The target is a GyrI-like domain-containing protein from Thermomonosporaceae.

Target sequence: MDPSTKGDGGLNAQDFEVYVLRTMACEESMSERALDRLGVSVAESEVTRQAVSAATQLAPGQVEELIEILGEGMTVVRRRDGEVATVVRRTFGTWPGLVFQVTANDAGICTDARFVRPPDQAPEKPSDPSALEPWKYTKDEIAEWFGPLEEGDAWPPFEEFGLHDAEAGQNHEYDVVFSWGLLQSIKPTR

Starting nanobody, numbered sequentially along the chain: DVQLVESGGGLVQAGGSLRVSCAASGRTFNISVMGWFRQAPGKEREFVAAILWFGDSTYYADSVKGRFTISRDSAKNTVYLQMNSLKPEDTAVYYCAAVGPRNAVYFRRPDENDYWGQGTQVTVSS

Here is the predicted structure of the unmutated complex.
């Protein structure tokens, strides 16, 4: 039978990049520009999102299904001290300087999936929260700089936090929203 | 630019089942979450169930968990609420709601939802 049936037509790393992009809680124009750079229409991106969601069930999901999709350009680290914990890392051109990292337990179940900053890519701390830009900073960085963050609503991959900035004698409250631990929006609290 | 139309409400005896649906039309690409609220006479509108358009994640109010199931048909931009083991306390107008990407995390807050249907009456008799 035809050897081309679905071996090459399986999901790949760009399909996963589209999936992550479609789960960003950002302004619509940001997502649309990113899709355009990938050469993917909105309609195509929805088909891709459904396919990746069905194959991985990433929140929560099986890490081995993700490893198959991410292919070359991914790194996998497994613990050797009697604890089995798998860490998968992959970069995507949509988010330069950031790494998408998935951690799985010894049963292969994903327990964390978020963007992280490689140590050699650390950004300069913004002067105050109003200078925070979407897709530029991770939750971990914002918490380190301006935390602790106050937990709000959450349903993975989306998280909302309160940010209190008492610096310079002014009390400012912000709502910050993350997708996969990557900043999507910041606005003053009403 | 998005319109939501509910259907499937009606009268049902306690212990019975009913399925309501909500069809979205217009610029439905902007929808990130759809779901249901309900309002009984003299009470505030309350969250019932939601489904994320991005990963099939579902959420339920505690009062309906285990009895109600939300699902969707992406090809038809339609969300369904299957209501089983109905109780008189479930009597209410059921409203479909939807929200865009920026407010997806806030769906449970009625004031943050972008689009609402007109509602469909569900009445559960004893």
């Amino acid at each position: 039978m035809d050897p081309s049936t679905k071996g090459d037509g399986g999901l790949n790393a760009q399909d996963f990049e589209v999936y992550v992009l479609r789960t960003m809680a950002c302004e619509e124009s940001m997502s649309e520009r990113a899709l355009d750079r990938l050469g993917v229409s909105v309609a195509e991106s929805e088909v891709t999102r459904q396919a990746v969601s069905a194959a991985t069930q990433l929140a929560p999901g099986q890490v081995e299904e993700l490893i198959e999709i991410l292919g070359e350009g991914m790194t996998v680290v497994r613990r050797r001290d009697g604890e089995v914990a798998t860490v998968v890392r992959r970069t995507f051109g949509t988010w330069p300087g950031l790494v998408f990292q998935v951690t799985a337990n010894d049963a292969g179940i994903c327990t964390d999936a978020r963007f992280v900053r490689p140590p050699d890519q650390a950004p300069e701390k913004p002067s105050d929260p109003s200078a925070l830009e979407p897709w530029k900073y991770t939750k971990d960085e914002i918490a380190e700089w301006f935390g602790p963050l106050e937990e709000g609503d959450a349903w993975p991959p989306f998280e909302e936090f309160g940010l209190h900035d008492a610096e310079a004698g002014q009390n400012h409250e912000y709502d910050v929203v993350f997708s996969w631990g990557l900043l999507q929006s910041i606005k003053p609290t009403r | 630019d998005v319109q939501l139309v509910e259907s499937g409400g009606g009268l049902v005896q306690a212990g019975g089942s009913l399925r309501v649906s909500c069809a979205a039309s217009g610029r439905t690409f902007n929808i990130s979450v759809m779901g249901w609220f309900r309002q009984a006479p003299g009470k505030e509108r309350e969250f019932v169930a939601a489904i994320l358009w991005f990963g099939d994640s579902t959420y339920y109010a505690d009062s309906v968990k285990g009895r109600f199931t939300i699902s969707r048909d992406s090809a038809k931009n339609t969300v369904y609420l299957q209501m089983n083991s109905l109780k008189p306390e479930d009597t209410a107008v059921y409203y479909c709601a939807a929200v865009g990407p920026r407010n997806a995390v806030y769906f449970r807050r009625p004031d943050e939802n972008d689009y609402w249907g007109q509602g469909t009456q569900v009445t559960v008799s004893s």

Every structure and binding outcome here comes from prediction, and none has been measured.

What happens in the first round, when the nanobody's CDR3 loop takes the substitution Tyr106 to Leu?

Result: Predicted binding is greatly reduced, and the starting design remains the reference for comparison. Tyr106 lies against the target's Glu160, whereas the leucine variant cannot be placed reliably on the target. As this is the only change, tyrosine's reach or its polar tip probably matters beside that acidic residue.

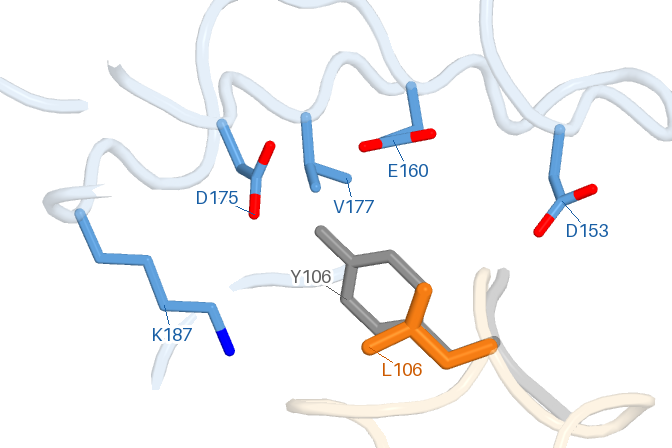
Tyr106 to Leu, overlaid on the earlier pose, with the old side chain gray, the new one orange, and target residues including Glu160 and Val177 blue. These views use one predicted model apiece and draw its polar contacts as dashes; the text goes by what most predictions agree on, which may be fewer bonds.

How do Phe54 to Met and Tyr59 to Phe, both in CDR2, affect binding?

Result: Predicted affinity rises, and this design becomes the reference. Phe54 touched the target's Thr23, Arg49 and Phe158, while methionine keeps only Thr23. Position 59 meets the target's Trp155 with or without its hydroxyl. The binder's Arg27 also loses a salt bridge to target Glu28, so the contacts do not explain the gain.

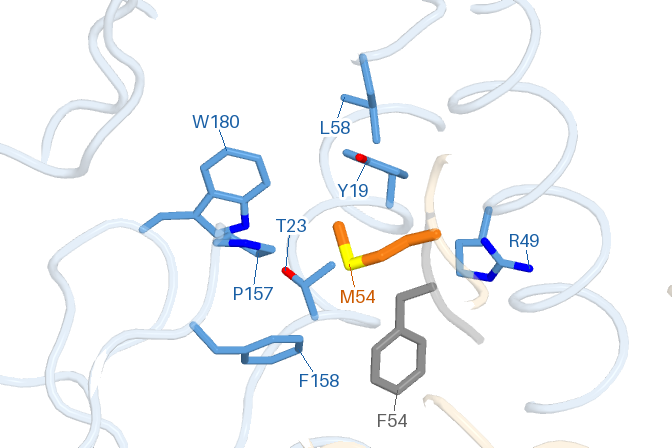
Phe54 to Met, near the target's Thr23, Arg49 and Phe158.

What about Phe29 to Ser and Ser32 to Glu in CDR1, together with Met54 to Tyr?

Result: Predicted binding is improved, and all three carry forward. Ser29 gives up contact with the target's Val42 but retains a backbone hydrogen bond to Arg22. Ser32 had no consistent partner, whereas glutamate forms a salt bridge with the target's Arg49 and rests against Phe158. Tyr54 spreads across the target's Tyr19, Thr23, Pro157 and Trp180 and hydrogen-bonds to the Ala59 backbone. The new charge pair and the broader aromatic contact may both help, though neither is tested alone.

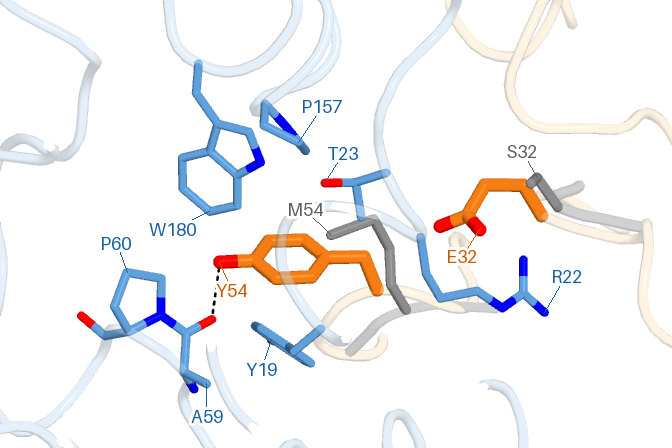
Met54 to Tyr and Ser32 to Glu, with the target's Tyr19, Thr23, Pro157 and Trp180.

How does the nanobody respond to Asn30 to Thr in CDR1 and Pro101 to Arg in CDR3?

Result: Predicted affinity falls sharply, and both substitutions are dropped. Asn30 hydrogen-bonds to the target's Glu28, while Pro101 only grazes its Arg22, Met24, Ala25 and Phe158. The variant yields no trustworthy complex. Threonine may miss the hydrogen bond, or replacing rigid proline with a long, positive side chain may unsettle the loop.

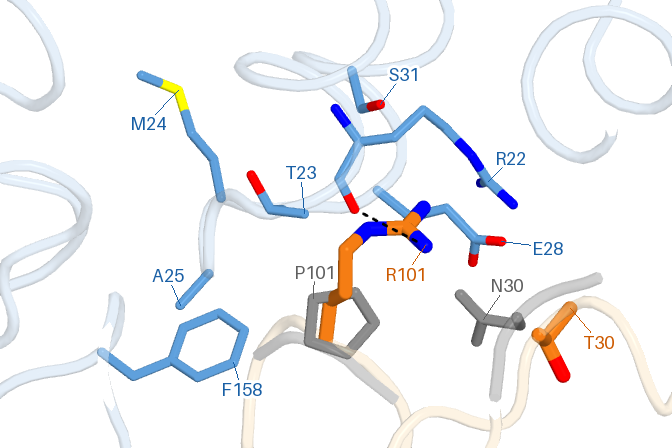
Pro101 to Arg and Asn30 to Thr, with the target's Arg22, Met24 and Glu28.

What follows from Ser29 to Arg in CDR1 with Val105 to Thr in CDR3?

Result: This is expected to be a much weaker binder, so the reference stands. Ser29 makes a backbone hydrogen bond to the target's Arg22, and Val105 nestles among its Asp153, Ala154, Phe158, Glu159 and Glu160. The variant's placement is uncertain, but arginine could repel the target's Arg22, and threonine could bury a hydroxyl without a partner.

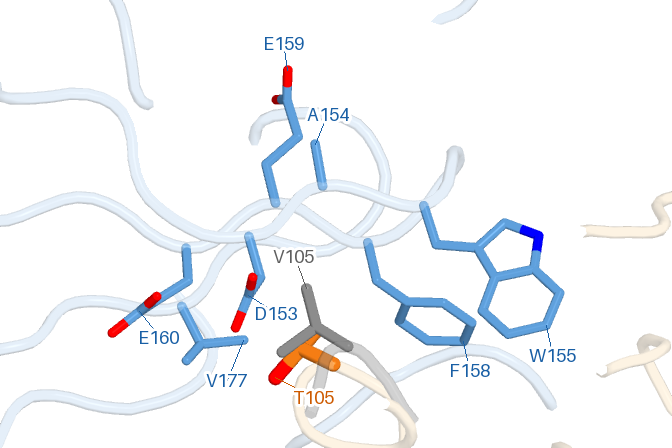
Val105 to Thr, overlaid on the earlier pose beside the target's Asp153, Phe158 and Glu160.

What if CDR3 exchanges two arginines, through Arg102 to Tyr and Arg108 to Ile?

Result: The pair is predicted to weaken binding greatly and is not kept. Arg102 forms a salt bridge with the target's Glu27, and Arg108 hydrogen-bonds to its Ala154 backbone. No dependable binding arrangement emerges, perhaps because tyrosine lacks the charge or because isoleucine's side chain cannot donate a hydrogen bond.

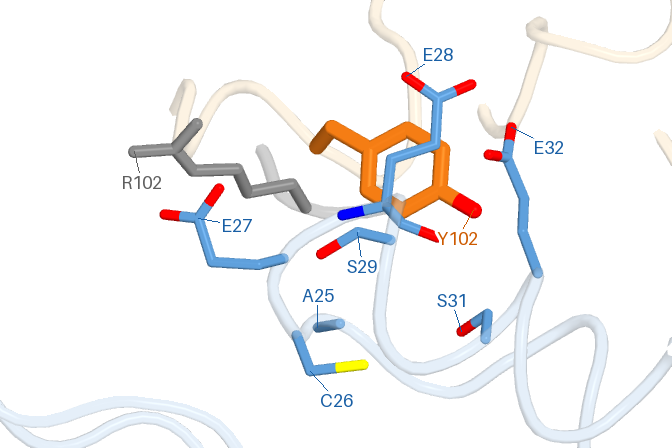
Arg102 to Tyr, overlaid on the earlier pose near the target's Cys26, Glu27 and Glu28.

How do Pro101 to Ile and Val105 to Lys fare together?

Result: Predicted binding is severely reduced, leaving the reference in place. Proline's light contacts and valine's close fit give way to a complex too uncertain to read. Lysine may be too long and too charged for the site beside the target's Phe158, although the loss of proline could equally be responsible.

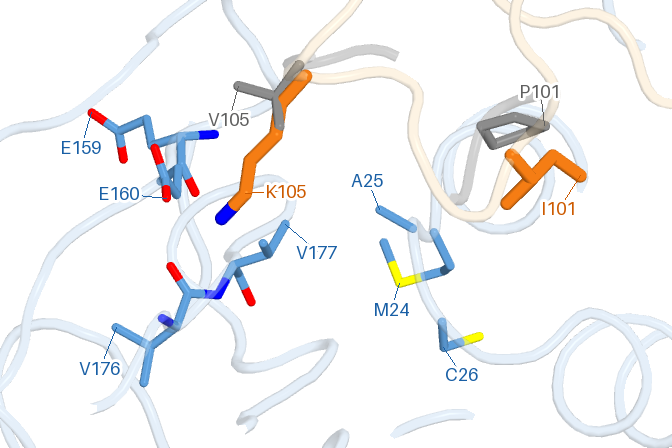
Val105 to Lys and Pro101 to Ile, overlaid on the earlier pose with the target's Met24, Glu160 and Val177.

What comes of combining Tyr54 to Phe, Phe59 to Ile and, in CDR3, Phe107 to Leu?

Result: Predicted affinity falls steeply, and none is retained. Phenylalanine lacks the hydroxyl that Tyr54 can offer the target's Ala59 backbone. Phe59 rests on the target's Trp155 and Phe107 brushes it, so removing both rings may leave that tryptophan poorly covered. Without a reliable model of the variant, the cause stays open.

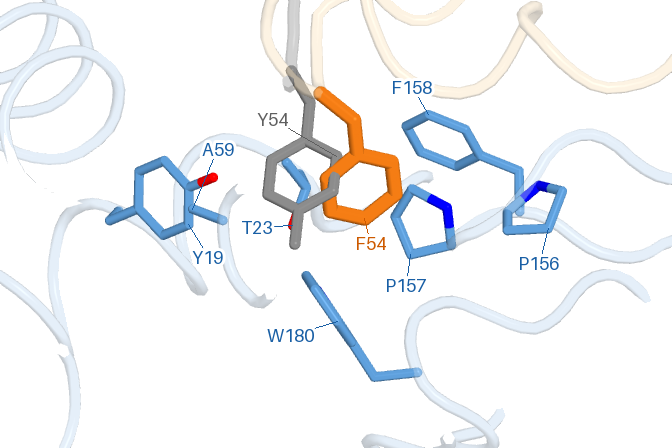
Tyr54 to Phe, overlaid on the earlier pose among the target's Tyr19, Ala59, Pro157 and Trp180.

What does Gly55 to Gln in CDR2 do on its own?

Result: It is predicted to strengthen binding and joins the reference. Glycine only skims the target's Ser53, whereas glutamine reaches its Tyr19 and forms a hydrogen bond. This round isolates the substitution, and the added bond is the likely reason for the gain.

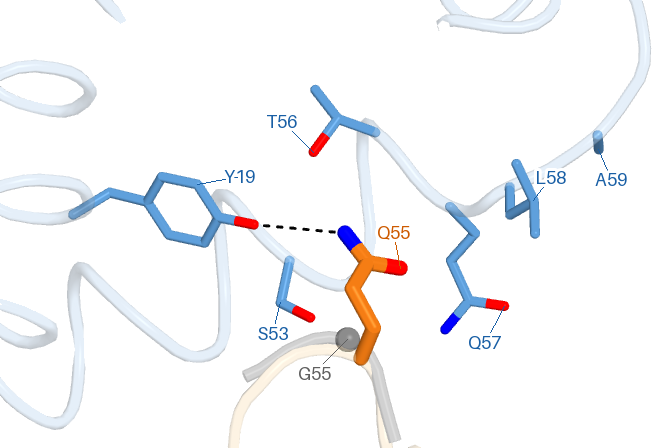
Gly55 to Gln, with the target's Tyr19, Ser53 and Gln57.

What is the effect of Tyr106 to Phe alongside Phe107 to Ile?

Result: A far weaker binder is expected, and the reference holds. There, Tyr106 contacts the target's Glu160 and Val177, and Phe107 sits against its Trp155. The variant finds no convincing position, which could reflect the missing hydroxyl at 106, the missing ring at 107, or both.

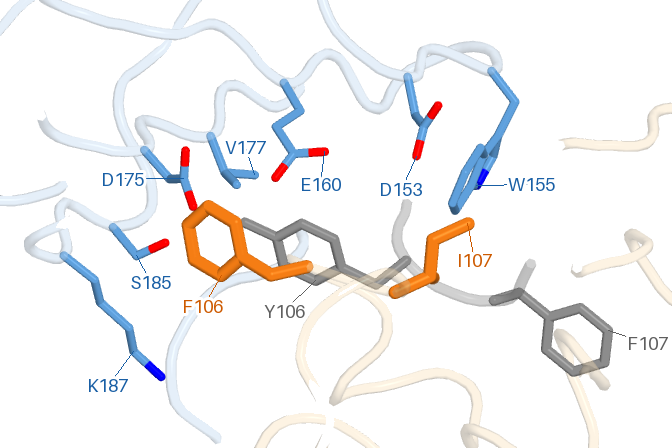
Tyr106 to Phe and Phe107 to Ile, with the target's Trp155, Glu160 and Val177.

And if Tyr106 to Phe is paired with Phe59 to Trp?

Result: Predicted binding is reduced, so the pair is set aside. Phe106 still meets the target's Glu160 and Val177, and Trp59 still meets its Trp155. Elsewhere, the binder's Tyr54 trades the target's Tyr19 and Pro157 for Glu46, and binder Trp53 leaves target Arg49. The loss is smaller than in the previous round, suggesting that Phe107 to Ile contributed there.

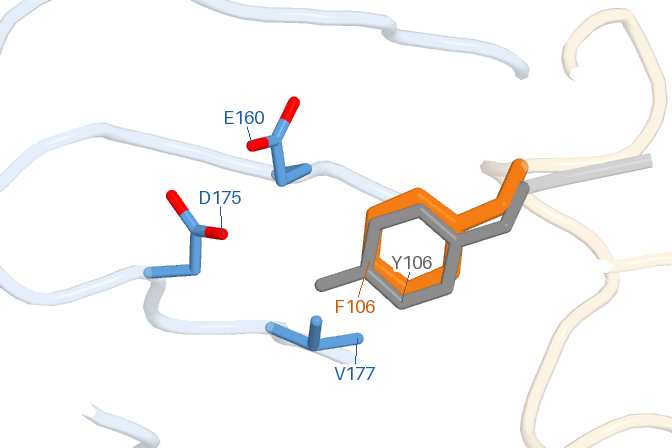
Tyr106 to Phe, beside the target's Glu160, Asp175 and Val177.

What happens with Val33 to Ile in CDR1 and Val105 to Ile in CDR3?

Result: Predicted affinity falls a long way, and both valines stay. Ile33 engages the target's Trp155 more fully, and Ile105 adds that tryptophan to valine's partners. However, the binder's Leu52, Trp53 and Tyr54 lose contact with the target's Trp155, Arg49 and Pro157, respectively. The extra bulk may gain local contact at the cost of displacing CDR2.

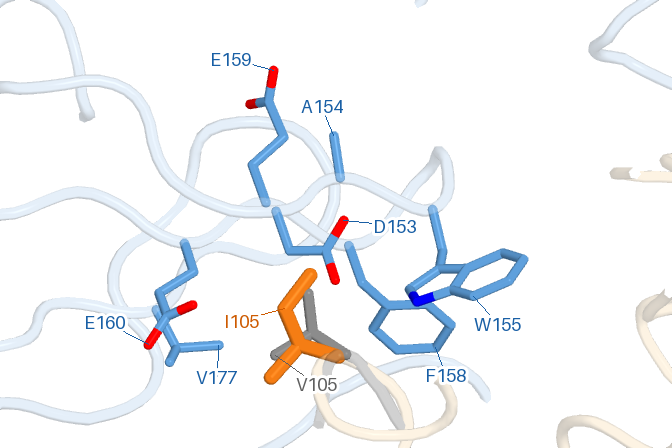
Val105 to Ile, among the target's Asp153, Trp155, Phe158 and Glu160.

How does Tyr54 to Ile perform with Tyr106 to Phe?

Result: The combination is predicted to weaken binding and is not adopted. Ile54 keeps the target's Tyr19, Thr23 and Pro157 and gains a backbone hydrogen bond to Ser53, but loses Pro156 and Trp180. Phe106 retains tyrosine's partners. Every variant carrying Phe106 has fared worse, which hints that a polar tip helps, though this substitution never appears alone.

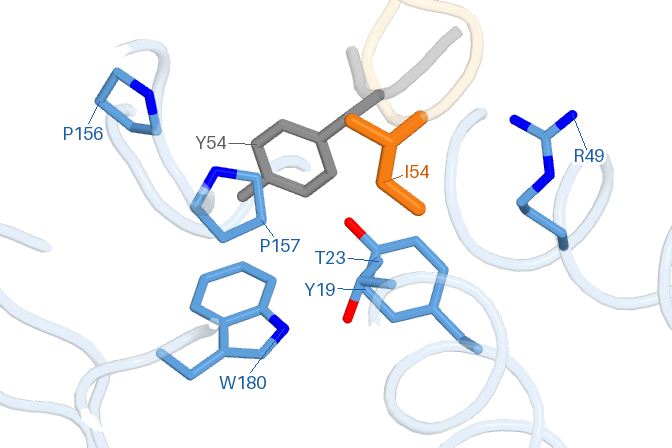
Tyr54 to Ile, with the target's Tyr19, Pro156, Pro157 and Trp180.

What do Ser29 to Thr and Tyr54 to Phe bring?

Result: Predicted binding is improved, making this the reference. Thr29 preserves the backbone hydrogen bond to the target's Arg22, and Phe54 keeps its Tyr19, Thr23, Pro157 and Trp180 while losing Pro156. These contacts offer no clear reason for the gain. The hydroxyl at 54 does seem dispensable, so the earlier loss involving Phe54 more likely arose at positions 59 or 107.

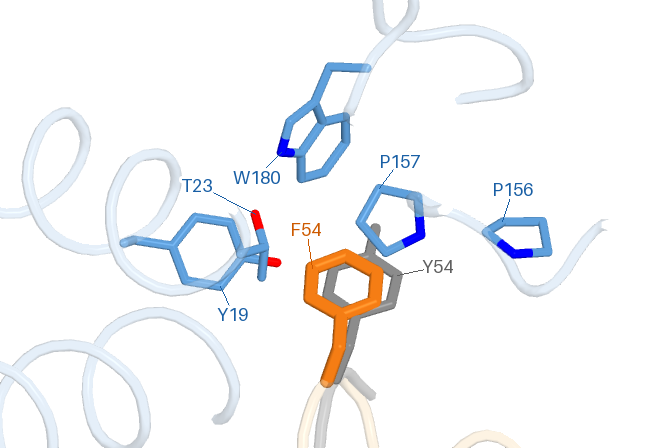
Tyr54 to Phe, with the target's Tyr19, Thr23, Pro157 and Trp180.

What happens when Thr29 to Glu and Tyr106 to Arg introduce charges?

Result: This is expected to be a stronger binder, and both are kept. Glu29 holds the backbone hydrogen bond to the target's Arg22 and adds contact with Val42. Arg106 replaces tyrosine's packing with a salt bridge to the target's Glu160. It also approaches the target's positive Lys187, while the binder's Arg102 is no longer near that lysine. A long side chain with a polar end facing Glu160 would fit all the results at 106, but Glu29 may share the credit.

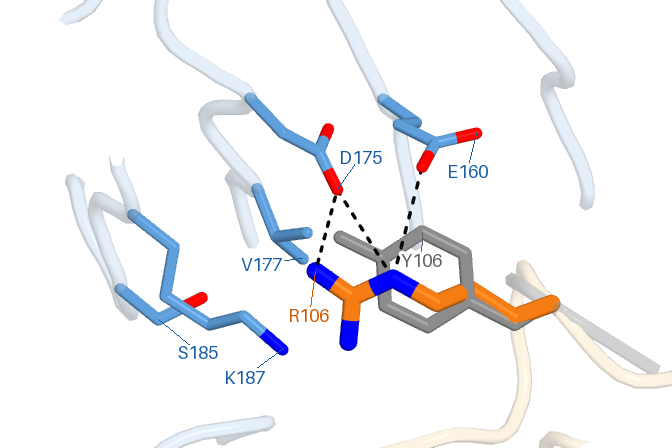
Tyr106 to Arg, near the target's Glu160, Val177 and Lys187.

This design is the best overall, with predicted binding greatly improved over the start: DVQLVESGGGLVQAGGSLRVSCAASGRTENIEVMGWFRQAPGKEREFVAAILWFQDSTFYADSVKGRFTISRDSAKNTVYLQMNSLKPEDTAVYYCAAVGPRNAVRFRRPDENDYWGQGTQVTVSS

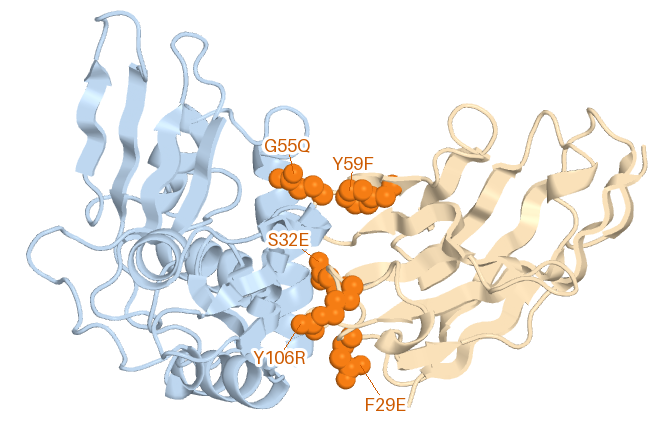
The whole final complex, with the target pale blue, the binder pale orange, and side chains that differ from the start as orange spheres.

What does this target want from a binder?

The predictions favor hydrophobic cover for the target's Trp155, supplied by the binder's Val33, Phe47, Ala50, Phe59 and Phe107. They also favor an aromatic ring at binder position 54, against the target's Tyr19, Pro157 and Trp180, and a compact valine at 105, beside its Phe158.

Around these, the preferred design matches polar groups. Binder Gln55 hydrogen-bonds to target Tyr19, and binder Asn30 to target Glu28. Binder Glu32 pairs with target Arg49, while arginines at 106, 108 and 109 meet the target's acidic Asp153 and Glu160. Binder position 29 keeps its backbone hydrogen bond with several different side chains.

The clearest thing to avoid is leucine at 106. With less certainty, because they came in combination, the predictions also disfavor phenylalanine at 106, arginine at 29, aliphatic residues at 59 and 107, replacing Pro101 or Val105, and removing Arg102 and Arg108 together.